The surface this binder covers is a stretch of strands and adjoining loops on a Rieske (2Fe-2S) protein from Haloarculaceae. It offers hydrophobic side chains, exposed backbone and a few acidic groups to an 81-residue helical minibinder.

Target sequence: MSEHKPDAPQETSLHHVAPESEIPEGERRIIEIDGREIAVFNIDGTYHAVLNYCTHQSGPVCEGMVHGIMALDDENELTYTEDEYLSCPWHGWTFDIETGKHTGGTKHRLVKYETEVKDGDVYLVRGN

Starting binder: SENEFFRRVSSIPFNMPAEEAAKSIIQTFLKEKGISLKDMLKLLDRYEKGLEKIKNKHPEIYRLMKYQAQKIQEELNKLNQ

The two are predicted to dock like this:
């Protein structure tokens, strides 16, 4: 009697961050996981999780200001992009908070994590 | 490109010394992108007019970005003398 091989379960682990009510719009919560600080930002109802480590020179990027920038839109009008960027307080490197990419055109990226809201609480998603 | 200039100027961190940031941006666009001083002054003028659109909704950001733009203009004027 042969049986298919037992499947190794695919692990997605959730790390509890806080209730949604404890991270209001425009605020952040910093947590520590395995000796690393991770900030979870609430930007217009969307949560962004970022390692508190600037890729430039290890600065505390998540202590920086969340802001927009000026850019041309699809109609070639100069507009403010709203709160899409995070600036490291040490040397001022600015990163797109959704993608983690440095705006100055380097290959530097912030380390980001996925988030999930489950039953009114915010979780950090650890997969694969 | 023009968009590259606008994005780079508006990405200056608000806690960076604005004179130092201005010199770095000017050097980048003169030497690496080949944009003349006169063309940079035109881009900066357009940038400052764009900032007026956010003065009411984002007054703190407006003040910070306006100050940075003024420092870039000051550095450009020094080079244009």
């Amino acid at each position: 009697m042969s049986e298919h091989k037992p499947d190794a379960p695919q692990e997605t682990s959730l790390h509890h961050v806080a209730p949604e009510s404890e991270i209001p719009e425009g605020e952040r919560r910093i947590i520590e996981i395995d000796g690393r600080e991770i900030a979870v930002f609430n930007i217009d109802g969307t949560y962004h999780a970022v390692l508190n480590y600037c890729t430039h020179q290890s600065g505390p990027v998540c202590e920086g200001m969340v802001h927009g920038i000026m850019a041309l839109d699809d109609e070639n009008e100069l507009t403010y992009t709203e709160d899409e960027y995070l600036s490291c307080p040490w040397h001022g490197w600015t990163f797109d908070i959704e993608t983690g990419k440095h705006t100055g055109g380097t290959k530097h990226r912030l380390v980001k994590y996925e988030t999930e809201v489950k039953d009114g609480d915010v979780y950090l998603v650890r997969g694969n | 490109s023009e968009n590259e200039f606008f994005r780079r100027v508006s990405s200056i961190p608000f806690n960076m010394p604005a004179e130092e940031a201005a010199k770095s941006i000017i050097q980048t666009f003169l030497k690496e992108k080949g944009i003349s001083l006169k063309d940079m002054l035109k881009l900066l003028d357009r940038y400052e007019k764009g900032l007026e659109k956010i003065k009411n909704k984002h007054p703190e950001i407006y003040r910070l970005m306006k100050y940075q733009a003024q420092k870039i203009q000051e550095e450009l004027n020094k080079l244009n003398q």

All structures and binding outcomes here are computational estimates, and none has been measured. Each round makes replacements in the parent, the best binder so far, and is judged against it.

What does Arg7Thr + Lys53Glu do? Predicted binding stays level, so the parent stands. Thr7 still rests on target Ile69 and Ala71, trading a hydrogen bond to Tyr85 for a backbone one with Met70. Glu53 gives up lysine's bonds to target Glu77 and Leu78, which may therefore matter little.

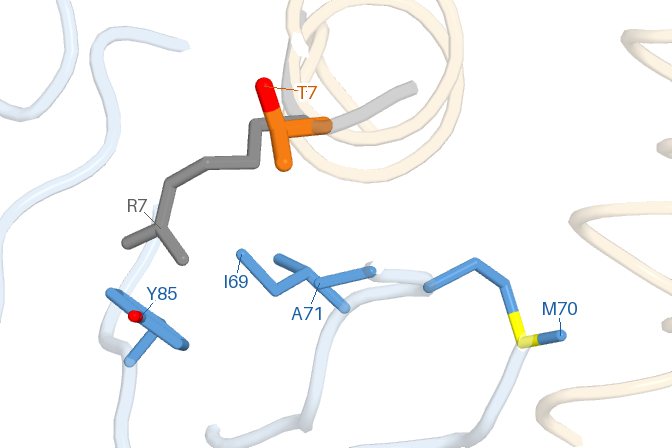
Arg7Thr beside target Ile69, Met70, Ala71 and Tyr85, with the old side chain gray, the new one orange and target residues blue. Only one of the repeated predictions is pictured each time, with dashes for its possible hydrogen bonds; the description keeps to bonds found in a majority of the models.

How does Phe6Leu + Leu51Asn fare? It is expected to be a weaker binder and is dropped. Leu6 keeps phenylalanine's partners, target Leu72 and Leu78, but polar Asn51 only grazes target Met70, where leucine packed. Thinner hydrophobic cover at either position could be responsible.

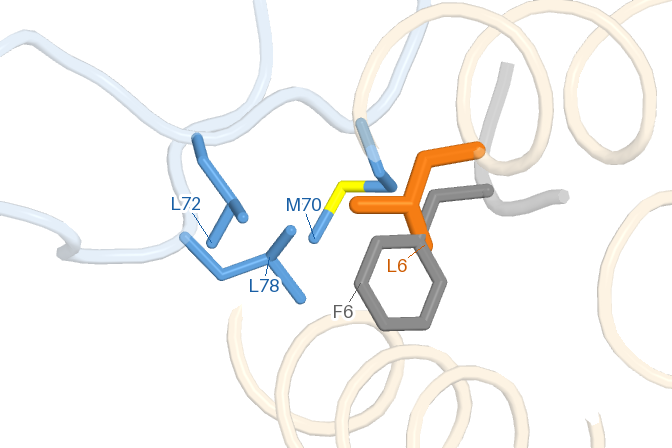
Phe6Leu with target Met70, Leu72 and Leu78.

What about Arg7Ile + Asn15Thr? This is a predicted gain and becomes the parent. Ile7 keeps the packing on target Ile69 and Ala71 without the bond to Tyr85, while Thr15 loses asparagine's bond to the target's Pro89 backbone. Isoleucine plausibly suits those greasy neighbours better than arginine, though the contacts alone don't explain the gain.

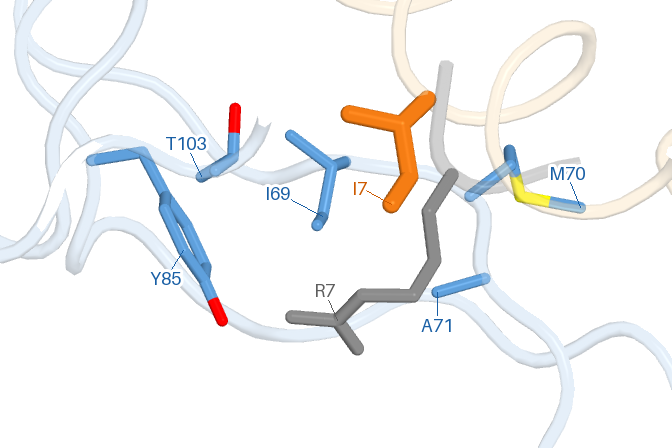
Arg7Ile among target Ile69, Met70, Ala71, Tyr85 and Thr103.

Where does Leu51Tyr + Lys53Arg + Ile54Val lead? To no real predicted change, and the parent stays. In helix 3, Tyr51 has little hold on target Met70, and Val54 meets target Tyr80 as isoleucine did. Position 53 exchanges a salt bridge with target Glu77 for a bond to the Leu78 backbone.

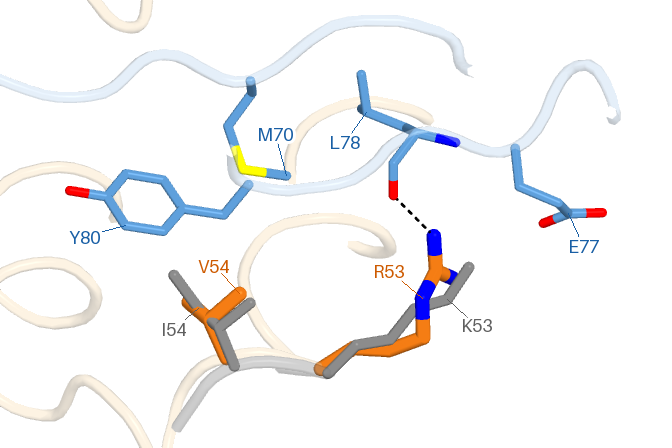
Lys53Arg and Ile54Val near target Met70, Glu77, Leu78 and Tyr80.

And Lys42Ala + Ile54Ser + Met65Arg? The trio is expected to bind more strongly and is carried forward. Position 42 stays off the interface, Ser54 still touches target Tyr80, and binder residue 65 goes from packing on target Met70 to brushing His67. Elsewhere, binder Arg8 gains target Gly104 and binder His58 bonds to target Asp83, while the Glu77 salt bridge disappears. The benefit may come from a small resettling of the interface.

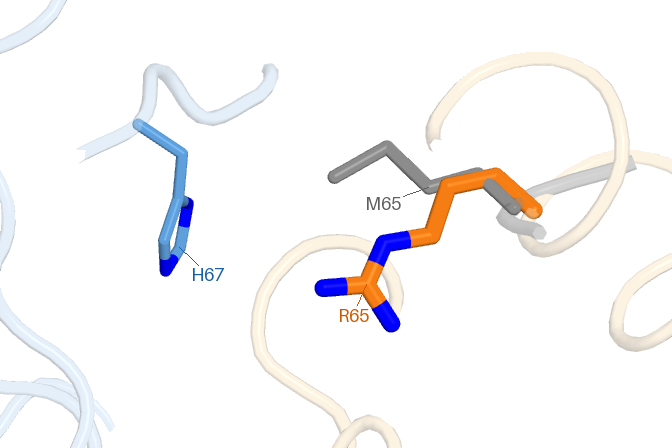
Met65Arg near target His67, with the old binder laid onto the new pose.

Does Ala18Pro + Asp45Glu make a difference? Essentially none is predicted, so neither is kept. These positions, in helices 2 and 3, make no lasting contact with the target before or after.

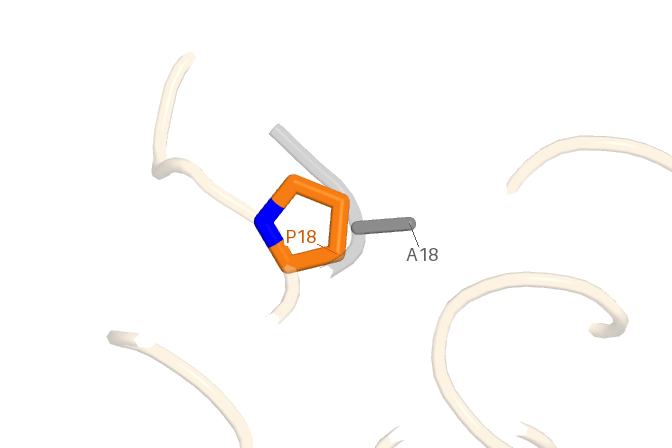
Ala18Pro, with no target residue close enough to draw.

What follows from Asn3Tyr + Ser11Gln? A large predicted loss, and the pair is discarded. The model cannot place this variant reliably. In the parent's helix 1, Asn3 bonds to the target's Leu72 backbone and Ser11 to target Thr103, and longer side chains may not fit those close polar contacts.

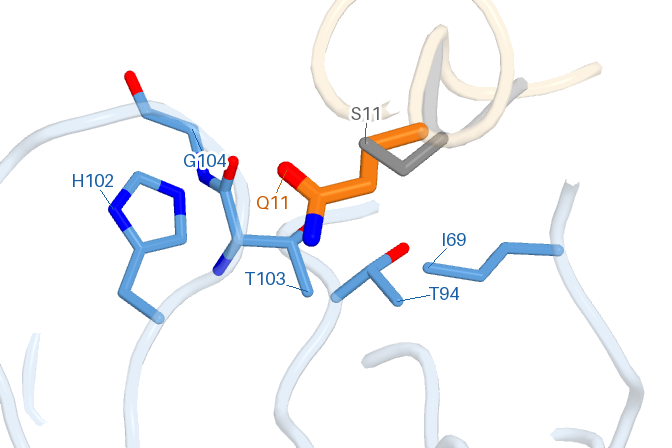
Ser11Gln laid onto the parent's pose, near target Ile69, Thr94, His102, Thr103 and Gly104.

How about Arg8Phe + Thr28Ile + Ser54Ile? This is expected to be a much weaker binder and is set aside. Phe8 loses arginine's packing and backbone hydrogen bond at target Gly104, a bond its ring cannot make. Position 28 remains out of contact, and Ile54 meets target Tyr80 as serine did. Several older contacts return, but apparently cannot compensate.

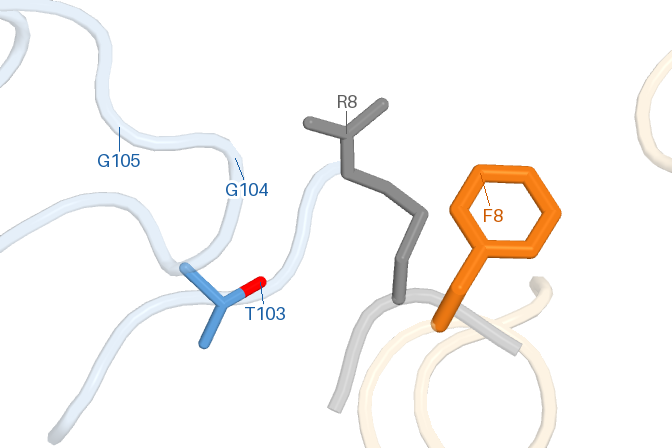
Arg8Phe beside target Thr103, Gly104 and Gly105.

What happens with Asn3Asp + Phe6Gly? Predicted binding falls sharply, and the parent remains. No trustworthy pose emerges. Glycine removes the ring that covered target Leu72 and Leu78 and tends to loosen helices, while aspartate lacks the amide that probably bonded to the Leu72 backbone.

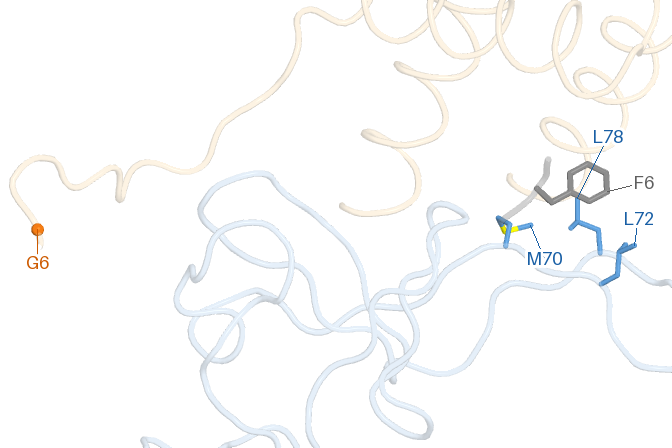
Phe6Gly laid onto the parent's pose, with target Met70, Leu72 and Leu78.

What comes of Ser10Lys + Phe14Ile + Lys57Gln? Another large predicted loss, rejected with its pose uncertain. The parent's Ser10 nestles against target Ile69 and bonds to the Met70 backbone, likely leaving little room for lysine. Also gone are the Phe14 ring, which lay on target Met65 and His67, and the Lys57 charge that paired with target Glu82.

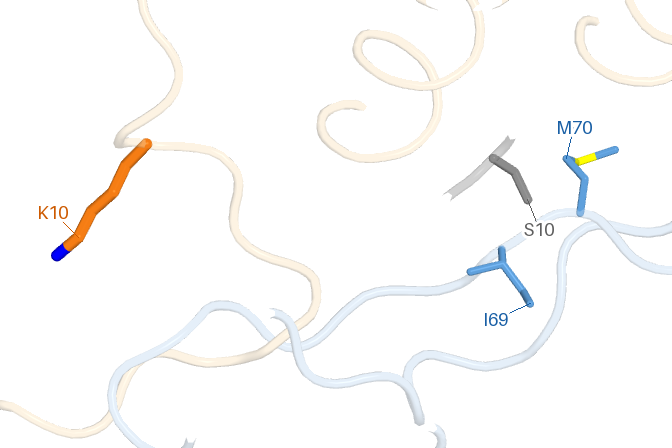
Ser10Lys laid onto the parent's pose, against target Ile69 and Met70.

What is the effect of Phe6Trp + Phe14Trp? The result is expected to be a stronger binder and takes over as parent. Trp6 keeps target Leu72 and Leu78 and adds Met70. In the loop after helix 1, Trp14 keeps target Met65, leaves His67, reaches Ser87 and Gly92, and forms a backbone bond with His91. The broader rings probably bury more surface.

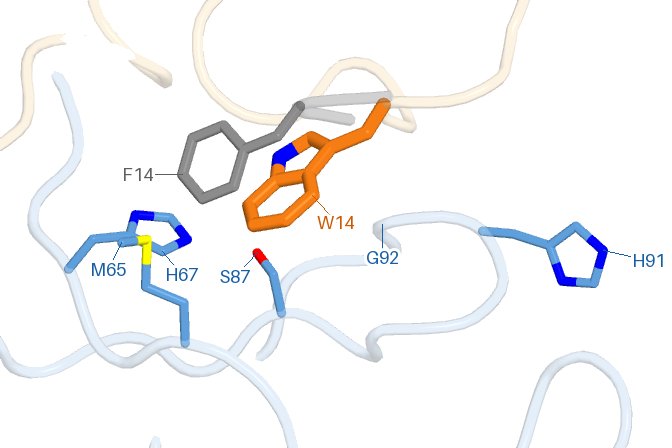
Phe14Trp with target Met65, His67, Ser87, His91 and Gly92.

How does Trp14Phe + Thr15Asn compare? It is predicted to be about equal, so the parent is retained. Phe14 lies on target His67 and Ser87 and Asn15 still touches target His91, but both backbone bonds to His91 go. That tolerance hints that Trp6 supplied more of the previous gain.

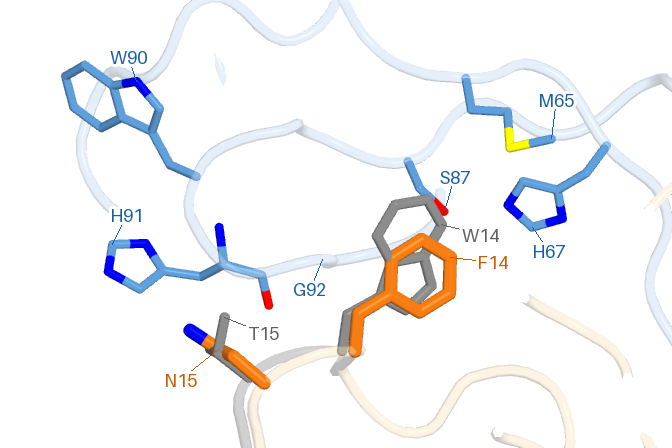
Trp14Phe and Thr15Asn near target Met65, His67, Ser87, Trp90, His91 and Gly92.

What does Trp6Arg + Glu60Asp + Arg65His bring? A steep predicted loss, and it goes no further. Its placement is unreliable. Binder residues 60 and 65 had little or no target contact, so suspicion falls on putting a charge where Trp6 covered target Met70, Leu72 and Leu78.

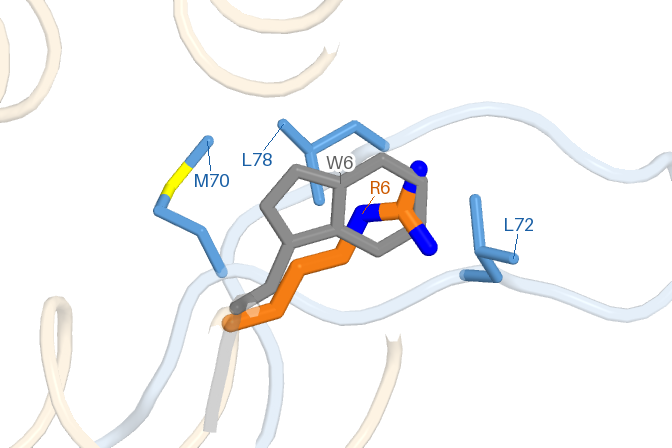
Trp6Arg with target Met70, Leu72 and Leu78.

And Ser10Val + Leu51Asn + Ile61Val? It is expected to bind far more weakly and is dropped, again without a dependable pose. Valine has no hydroxyl to offer the target's Met70 backbone, as Ser10 did. Asn51 removes a hydrophobic partner from target Met70 and Tyr80, and Val61 shortens the side chain that lay on target Met65 and His67. Any of these could contribute.

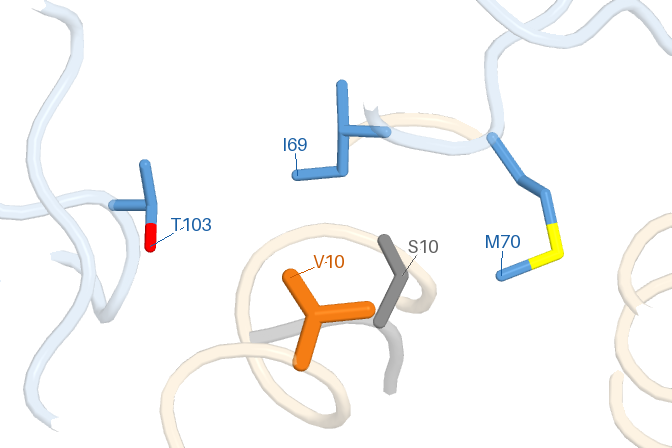
Ser10Val near target Ile69, Met70 and Thr103.

How does His58Arg + Arg65Lys turn out? As a large predicted loss, leaving the parent in place. Arg58 forms a salt bridge with target Asp83, where histidine made a hydrogen bond, but abandons the packing on His67 and Tyr80. Binder Lys65 picks up target Tyr80, where arginine only skimmed Thr94. Binder Trp6 and Arg8 also lose contacts, so the new charge pair seems a poor trade.

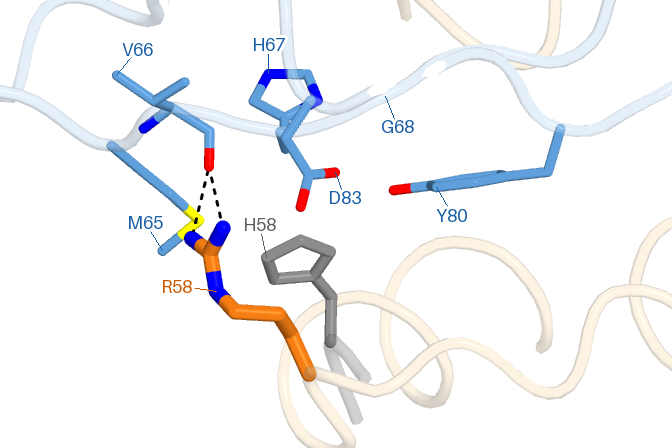
His58Arg with target Met65, Val66, His67, Gly68, Tyr80 and Asp83.

What of Ile7Leu + Leu51Phe + Glu60Val? The variant is expected to be a far weaker binder and is not kept. The model finds no convincing arrangement. Ile7 fitted target Ile69, Ala71 and Thr103, Leu51 fitted target Met70 and Tyr80, and Glu60 had no steady partner. Altered shapes may be to blame, but the cause stays unclear.

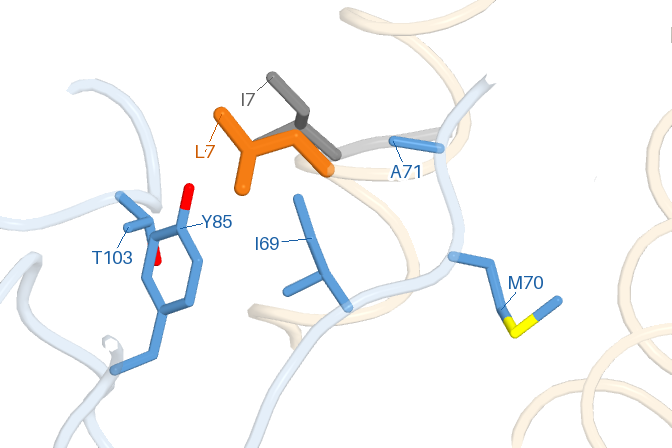
Ile7Leu among target Ile69, Met70, Ala71, Tyr85 and Thr103.

What results from Ser54Trp + Lys57Tyr? Predicted binding drops heavily, and the parent stays. Trp54 extends beyond target Tyr80 to Ile69 and Met70, and Tyr57 also leans on Tyr80. However, target Asp83 loses both its salt bridge from binder Lys57 and its hydrogen bond from binder His58, which the extra bulk apparently cannot repay.

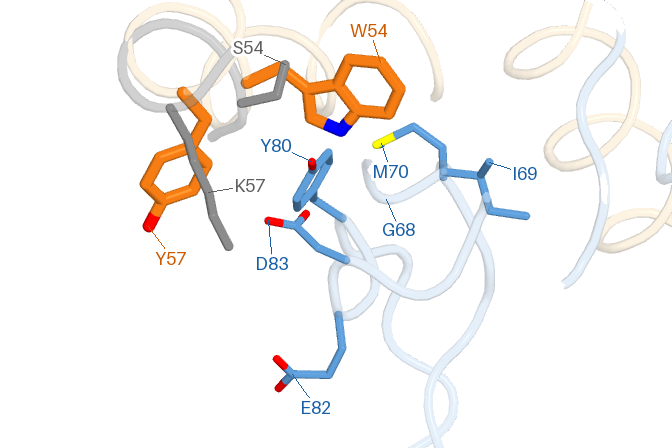
Ser54Trp and Lys57Tyr near target Ile69, Met70, Tyr80, Glu82 and Asp83.

What does Arg8His + Arg46Asp do? It gives a large predicted loss and is rejected. His8 lets go of target Gly104 and Gly105, while position 46 only grazes target Leu78 either way. The binder shifts, losing bonds to the target's Thr103 and His91 backbones. As with Phe8, a ring seems unable to match arginine's reach, though Asp46 may share the blame.

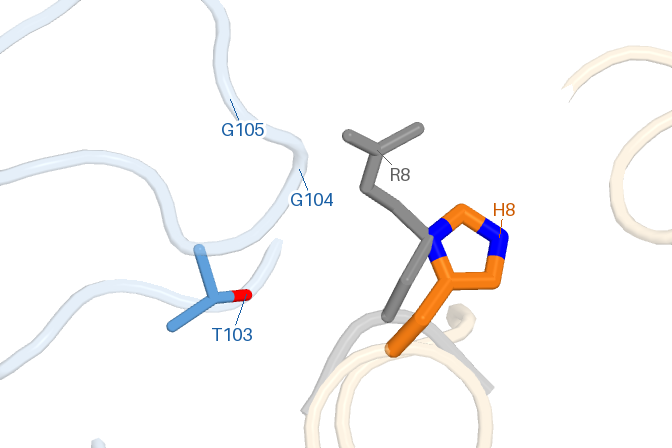
Arg8His beside target Thr103, Gly104 and Gly105.

The best design thus carries Phe6Trp + Arg7Ile + Phe14Trp + Asn15Thr + Lys42Ala + Ile54Ser + Met65Arg. It is expected to be a much stronger binder than the start, and its interface is modelled with confidence.

Final binder: SENEFWIRVSSIPWTMPAEEAAKSIIQTFLKEKGISLKDMLALLDRYEKGLEKSKNKHPEIYRLRKYQAQKIQEELNKLNQ

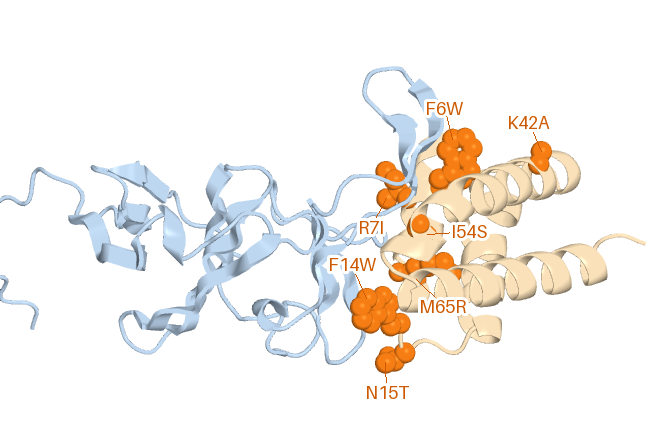
The final complex, target pale blue and binder pale orange, with side chains that differ from the start as orange spheres.

What does this target want? With the caveat that replacements were always tested in groups, the predictions favor a binder anchored by helix 1. That means a large aromatic at 6 over target Met70, Leu72 and Leu78, and isoleucine at 7 against target Ile69 and Ala71. Compact polar residues, binder Asn3, Ser10 and Ser11, bond to the target's backbone, and binder Arg8 reaches the target's glycine pair. The following loop accepts tryptophan or phenylalanine at 14.

Around target Tyr80, they favor leucine at binder position 51 and a small residue at 54, with binder Lys57 and His58 engaging target Asp83 and binder Ile61 covering target Met65 and His67. They argue against shrinking or charging position 6, enlarging 10 or 11, putting a ring at 8 or asparagine at 51, and giving up well-fitted contacts at 57 and 58 for extra bulk or a new salt bridge.